The target was pyruvate synthase, or possibly a single domain of it. Its binding site spanned helices, strands and adjoining loops, and the starting design was a 67-residue helical minibinder. All structures and binding changes described here were computed, and none was measured in the laboratory.

Target sequence: MYEIIIYGRGGQGAKIGGEIIAKSALLEGKFIQAFPEYGPERRGAPTTAFVRISDKEIRIHEPIKKPDCVIVLDDSVLEQIQYKNCVGIVNTKNKKKIFKKTWCIDANKLSYDIFGRVIPNTVMMGGFVKATSKIKLDSLLSVIKNIFGRKYNKEITDKNIELVKRGFNEITEINSQQNN

Starting binder sequence: DSRFVELLEAGNIEGAVRFAIELFREARKNNQPIAREIRERFYRALLRQGSSPWTAEIYYDAFRDFQ

Predicted starting complex, target first:
Amino acid sequence: MYEIIIYGRGGQGAKIGGEIIAKSALLEGKFIQAFPEYGPERRGAPTTAFVRISDKEIRIHEPIKKPDCVIVLDDSVLEQIQYKNCVGIVNTKNKKKIFKKTWCIDANKLSYDIFGRVIPNTVMMGGFVKATSKIKLDSLLSVIKNIFGRKYNKEITDKNIELVKRGFNEITEINSQQNN
Amino acid sequence: DSRFVELLEAGNIEGAVRFAIELFREARKNNQPIAREIRERFYRALLRQGSSPWTAEIYYDAFRDFQ
């Protein structure tokens, strides 16, 4: 079983990321669970999504406390993330080793350069596939085409496909040991 | 299809859900659609098993869109 927490802001970034990952795993014949955790009562709290993927039936219905992977869509929430003994996929320009294994990309700049808007979600999904290999890039691209193709024109859909591919190709692992 | 309904009517919700997921895997391999009624029953079965509404929605949408 592989457990993922997605942290974001703006209400929909974590949810759409969870949907994309869960649907991608399902296309590969895996079992999935996806559930949002509603934030604390205060406004401005991080938005979270929880995803489980497994080759076997998932019988647990509990919150994820010790994820295998954390995806951070907005680095302003990093200090609110308690569990870091896992793989971290982090949208940040300040590339530091924060998690046990840390992968970073400046998805805000990349999405702005390609799309003219800061929309890091699909960049980070590409980065997730690169860093973890838990789902195949082809499955991810199929889901992006379906979700975006139903709602938007071809240009918007193609740009999101490009964002995924750029995230996959450009995310890097931060290795503090590389300074031997 | 009738095997899925039989499992549901026998009260074997876990077996019905497992069968539906295997049906999806085979339908996708063979490019064969899953009937709308089966998708709707599967959605309800997931909720009865204790799945979140969002989990059930993701399965339903995938069964509809990627058959």

On the target, L26, L27, F31 and I32 offered a nonpolar surface next to the exposed backbone of a strand, with E19, K23, E57, R59 and R150 supplying charges around it. The binder met this site mainly through its second and fourth helices. Each mutant was made from the best design so far, the incumbent, and compared with it. Mutated positions always refer to the binder.

The first mutant combined E to Q at position 14 with Y to M at position 59, and the predicted result was a large loss in affinity. Binder E14 had formed a salt bridge with target R59, whereas Q14 only grazed target E57. Methionine at 59 still lay against target L26 and I32 but, lacking the tyrosine hydroxyl, lost the hydrogen bond to the I32 backbone. Either loss could have contributed, and the starting design remained the incumbent.

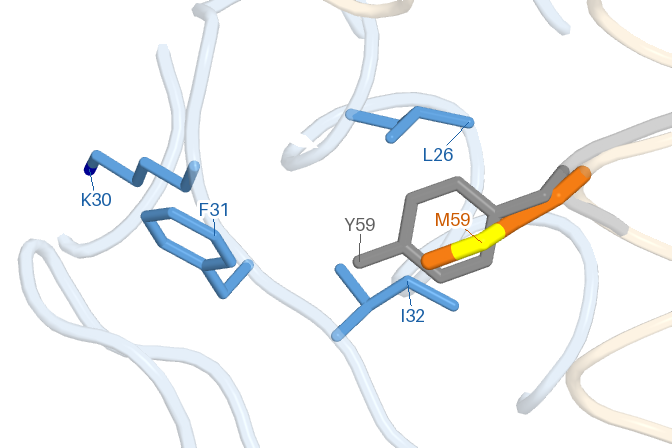
Y to M at position 59 beside target L26, K30, F31 and I32, with the old side chain gray, the new one orange and target residues blue. Throughout, dashed lines are the polar contacts of just the one model drawn; the text counts only contacts that most of the models share.

Once D to Q at position 65 and F to R at position 66 were introduced, the design became a weaker binder in the model. Binder D65 had paired with target R150, and F66 had rested on target L27, S142, V143 and N146. Neutral Q65 held no steady contact, and R66 only brushed N146 and R150. A positive charge was probably ill suited to a partly nonpolar patch beside an arginine.

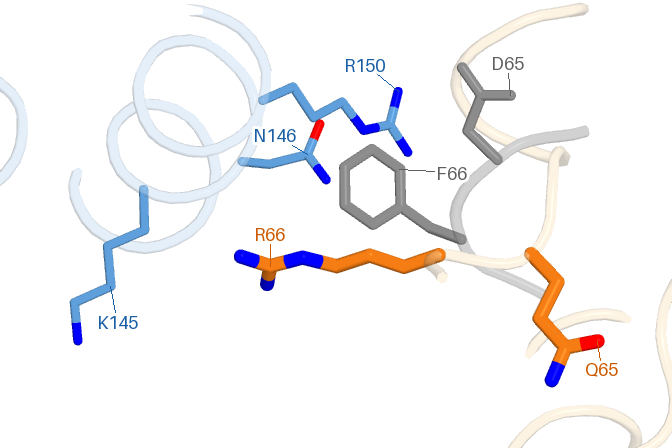
D to Q at position 65 and F to R at position 66 near target K145, N146 and R150, with the old binder laid onto the new pose.

In silico, I to N at position 21 with R to K at position 28 lowered affinity. Binder I21 had covered target F31, a contact the polar asparagine did not keep. Binder R28 had leaned on target L27 and hydrogen-bonded to its backbone, while the shorter lysine found no lasting partner. Both mutations thus loosened the second helix's modelled hold.

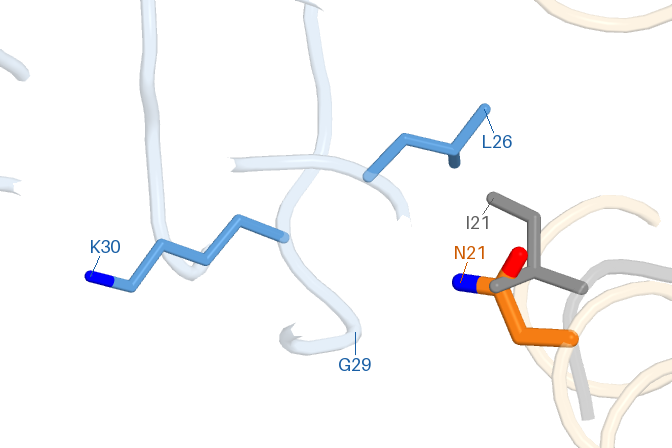
I to N at position 21 near target L26, G29 and K30, with the old binder laid onto the new pose.

A mutant pairing E to Q at position 14 with T to D at position 55 was expected to come out behind the incumbent. This time Q14 hydrogen-bonded to target R59 in place of the salt bridge. Binder D55 kept the hydrogen bond to the target A34 backbone but lost threonine's contact with I32. Trading a methyl group for a charge beside that nonpolar residue may have been costly.

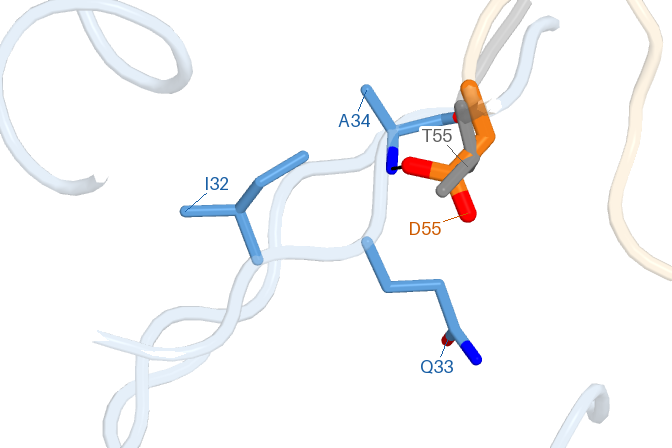
T to D at position 55 beside target I32, Q33 and A34.

For R to H at position 25, R to Y at position 28, G to R at position 50 and Y to Q at position 59 together, predicted affinity was severely compromised. The original residues had engaged target G29, L27, H61 and the L26 and I32 pair, respectively. The mutant could not be placed reliably on the target, so its contacts offered no explanation.

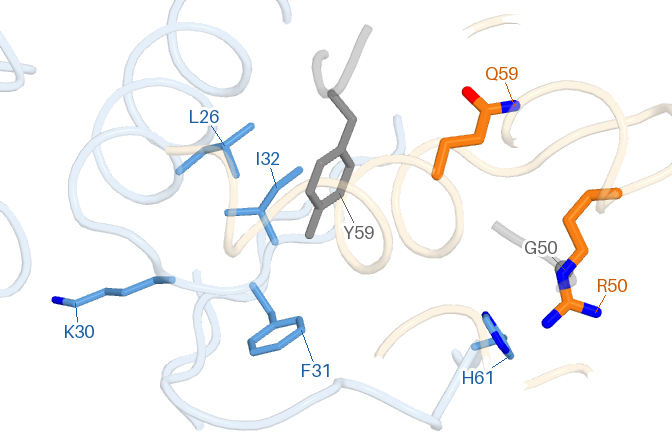
Y to Q at position 59 and G to R at position 50 near target L26, I32 and H61, with the mutant laid onto the earlier design's pose.

The forecast for F to Y at position 24 with D to E at position 61 was no real difference in affinity. Binder Y24 kept contact with target L27 but not L26. The longer E61 reached target K23 to form a salt bridge, while still sitting near the like charge of target E19. A gain and a loss may have cancelled, and the incumbent was retained.

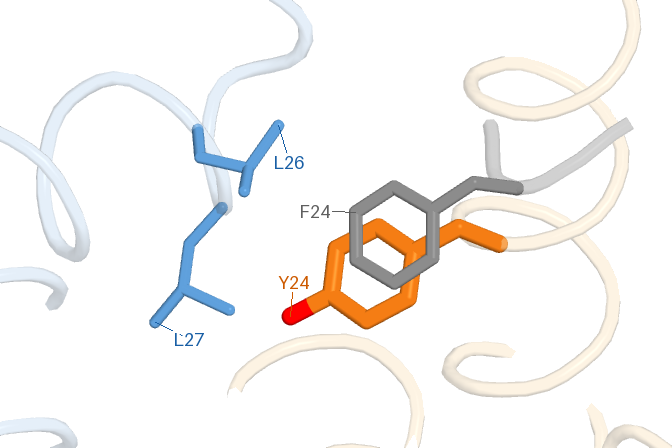
F to Y at position 24 beside target L26 and L27.

With Y to V at position 59 and F to V at position 66, the modelled binder became weaker. Valine at 59 still touched target L26 and I32 but could not supply the side-chain hydrogen bond. Valine at 66 lost the whole patch around target L27 and V143, suggesting that this position needed reach as well as nonpolar character.

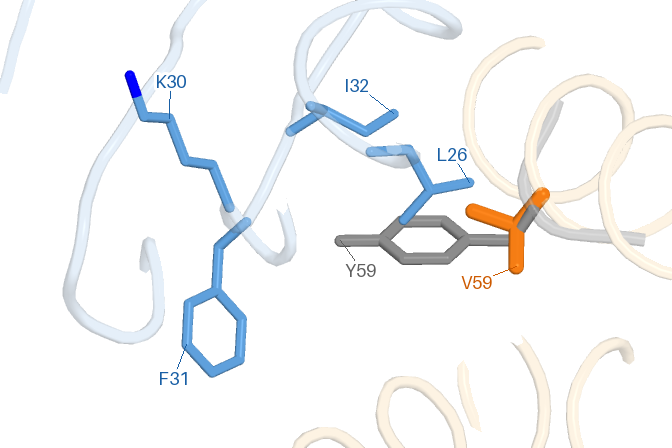
Y to V at position 59 beside target L26, K30, F31 and I32.

By computation, E to L at position 14 with F to V at position 24 reduced affinity. Binder L14 lay against target E57 but gave up the salt bridge to R59. Binder V24, apparently too short, no longer reached target L26 or L27. New contacts from binder I21 and D61 did not appear to compensate.

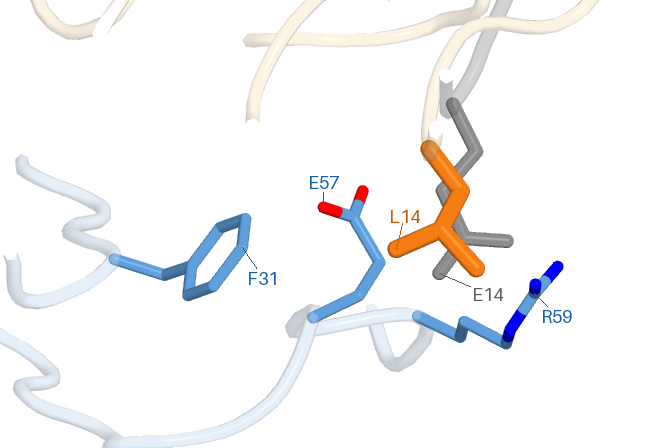
E to L at position 14 near target F31, E57 and R59, with the old binder laid onto the new pose.

The combination of E to N at position 14 and W to M at position 54 was predicted to finish ahead of the incumbent. Binder N14 only skimmed target E57 and R59, losing the salt bridge but also the repulsion from E57. Binder M54 kept tryptophan's contacts with target K15, G18, E19, A34 and F35, though not P36 or A49. Binder T55 gained a backbone-to-backbone hydrogen bond with target A34, so the slimmer methionine may have let the helix settle against the strand. Neither mutation was tested alone, and both were carried into the new incumbent.

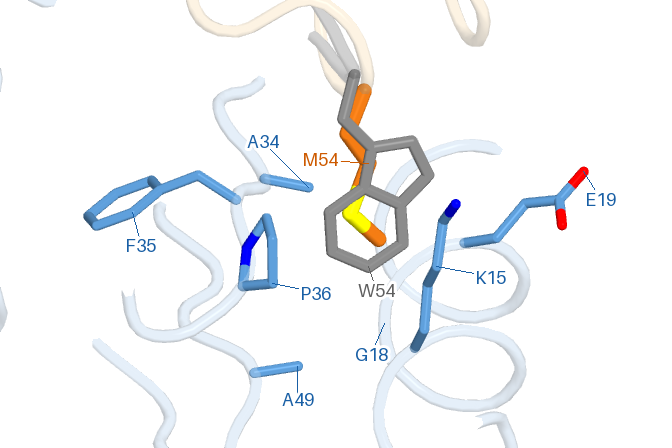
W to M at position 54 among target K15, G18, E19, A34, F35, P36 and A49.

With R to K at position 25, Q to H at position 49, D to A at position 65 and F to N at position 66, computed affinity was heavily compromised. Binder K25 lost arginine's hydrogen bond to the target G29 backbone, and position 49 stayed marginal. Binder A65 forfeited the bonds to target N146 and R150, while N66 left the L27 patch. As in the second mutant, the binder's C-terminal end lost its hold, the likeliest cause.

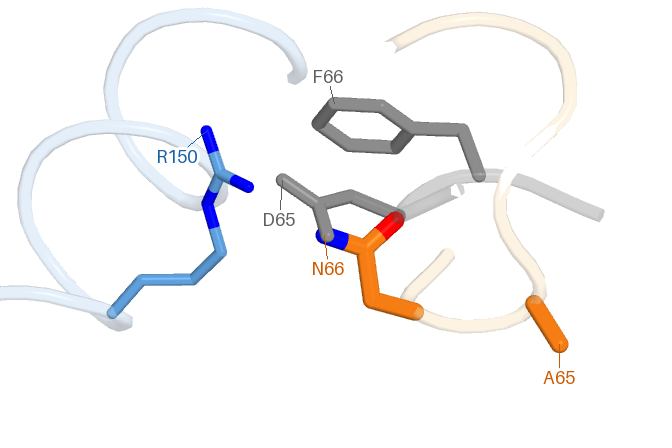
D to A at position 65 and F to N at position 66 near target R150, with the old binder laid onto the new pose.

For Q to Y at position 49 with Y to L at position 59, the prediction was a steep loss in affinity, and no trustworthy binding arrangement emerged. Binder Q49 had scarcely met target H61, whereas Y59 had combined nonpolar contact with a backbone hydrogen bond. This pointed toward the tyrosine's removal, although added bulk at 49 could not be excluded.

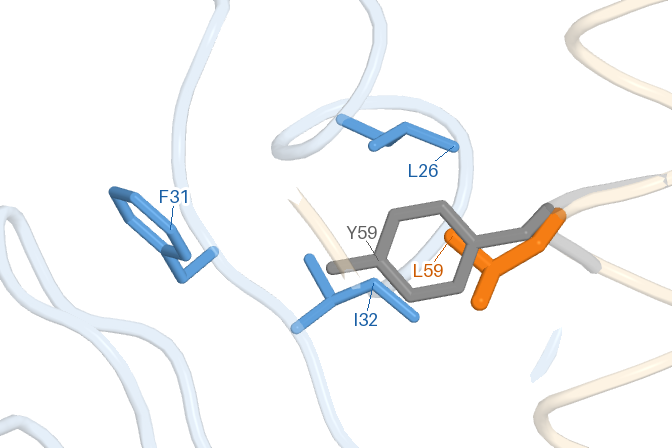
Y to L at position 59 beside target L26, F31 and I32.

Once G to R at position 50 and F to W at position 66 were in place, the design was modelled as a much weaker binder. Binder R50 gained contact and a backbone hydrogen bond with target H61, but W66 kept only target L27, losing S142 and N146. The larger ring may have fitted poorly, and replacing glycine may have strained the binder's loop.

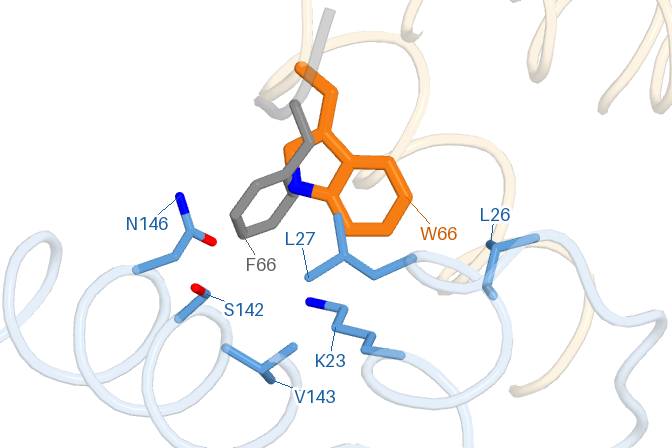
F to W at position 66 near target K23, L26, L27, S142, V143 and N146.

In the model, S to I at position 51 with R to L at position 64 lowered affinity sharply. Binder S51 had only grazed target H61, R64 had sat unfavorably near target R150, and neither replacement made a steady contact. These local changes did not explain the result. Elsewhere, binder V17 and I21 came off target F31 and binder R18 lost its salt bridge to E57, suggesting a shifted second helix.

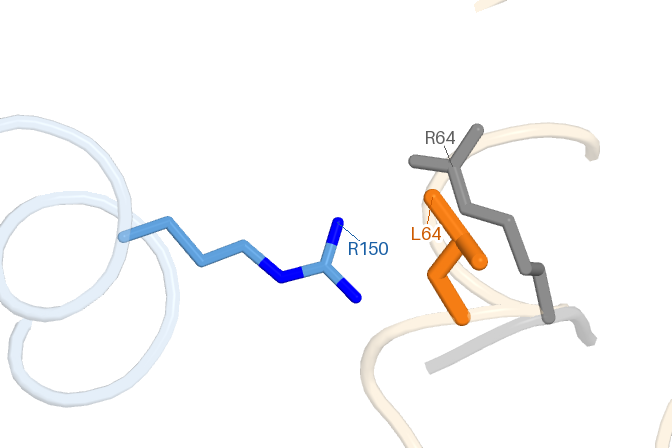
R to L at position 64 near target R150.

A mutant carrying S to F at position 51 and A to V at position 62 was expected to outperform the incumbent. Binder F51 lay against target H61, where serine had hardly reached, and V62 extended alanine's contact with target L26 to K23. Binder I21 and F63 also met L26, although F24 left it. Fuller nonpolar coverage plausibly explained the gain, and both mutations were kept.

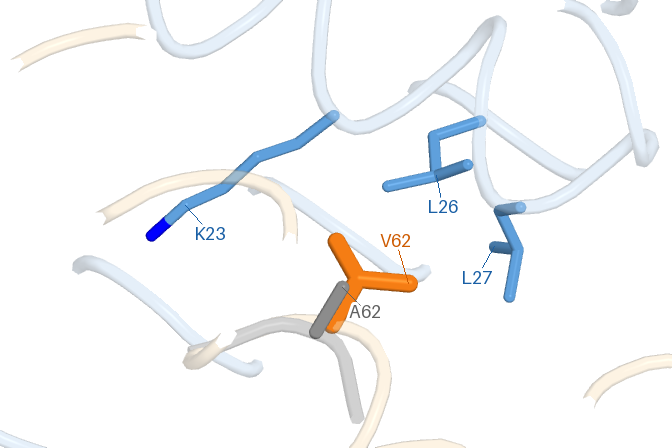
A to V at position 62 beside target K23, L26 and L27.

For R to V at position 25, Q to A at position 49, D to E at position 61 and F to M at position 66, predicted affinity was improved. Positions 25 and 49 made little or no contact before or after. Binder E61 preserved the salt bridge that D61 by then formed with target K23, and flexible M66 retained phenylalanine's contacts with target L27, S142, V143 and N146. The contacts did not account for the gain, but the whole set entered the incumbent.

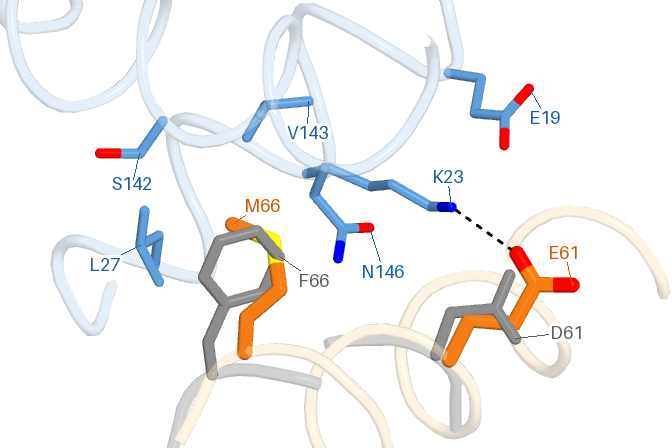
F to M at position 66 and D to E at position 61 near target E19, K23, L27, S142, V143 and N146.

The computed effect of L to I at position 23 with Q to N at position 67 was a loss in affinity. Neither position held a steady target contact before or after, so any cause was probably indirect, perhaps isoleucine's poorer fit within a helix. The incumbent stood.

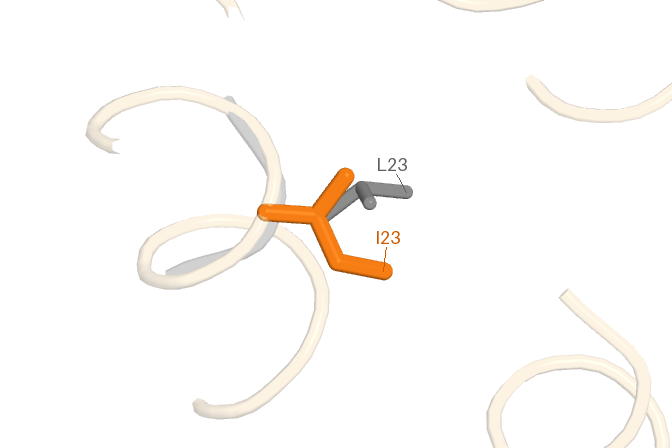
L to I at position 23, with no target residue close enough to be drawn.

The best design was therefore the fifteenth mutant, carrying N14, V25, A49, F51, M54, E61, V62 and M66. Its interface was modelled with confidence, and its predicted binding was far better than that of the start.

Final binder sequence: DSRFVELLEAGNINGAVRFAIELFVEARKNNQPIAREIRERFYRALLRAGFSPMTAEIYYEVFRDMQ

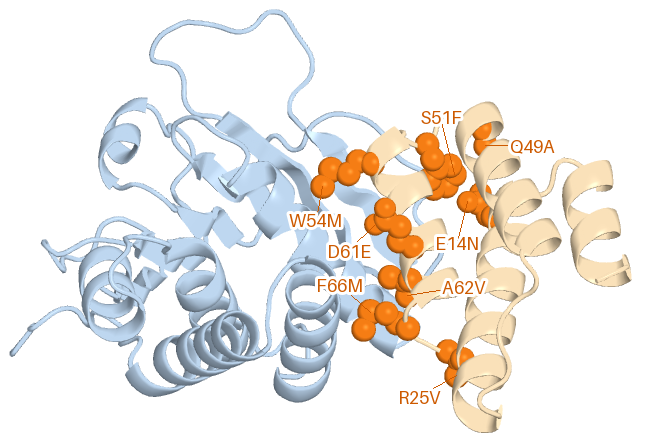
The final complex, with the target pale blue, the binder pale orange and side chains that differ from the start as orange spheres.

Because mutations came in groups, preferences at single positions remained inferences. The predictions favored nonpolar coverage of target L26, L27, F31 and I32 by binder I21, F24, I58, Y59 and V62, with methionine at 54 against target G18 and F35 and phenylalanine at 51 against H61. They favored hydrogen bonds from binder S52, T55 and Y59 to the target's strand backbone, and every mutant lacking Y59 fared worse. Position 66 suited phenylalanine or methionine, whereas short, polar, charged or bulkier replacements accompanied predicted losses. At the rim, the favored design placed acidic side chains at 61 and 65 opposite target K23 and R150, and arginine at 18 opposite E57, while the salt bridge from position 14 was dispensable. The predictions argued against neutralizing position 65, adding charge at 55, making 21 polar or shrinking 24.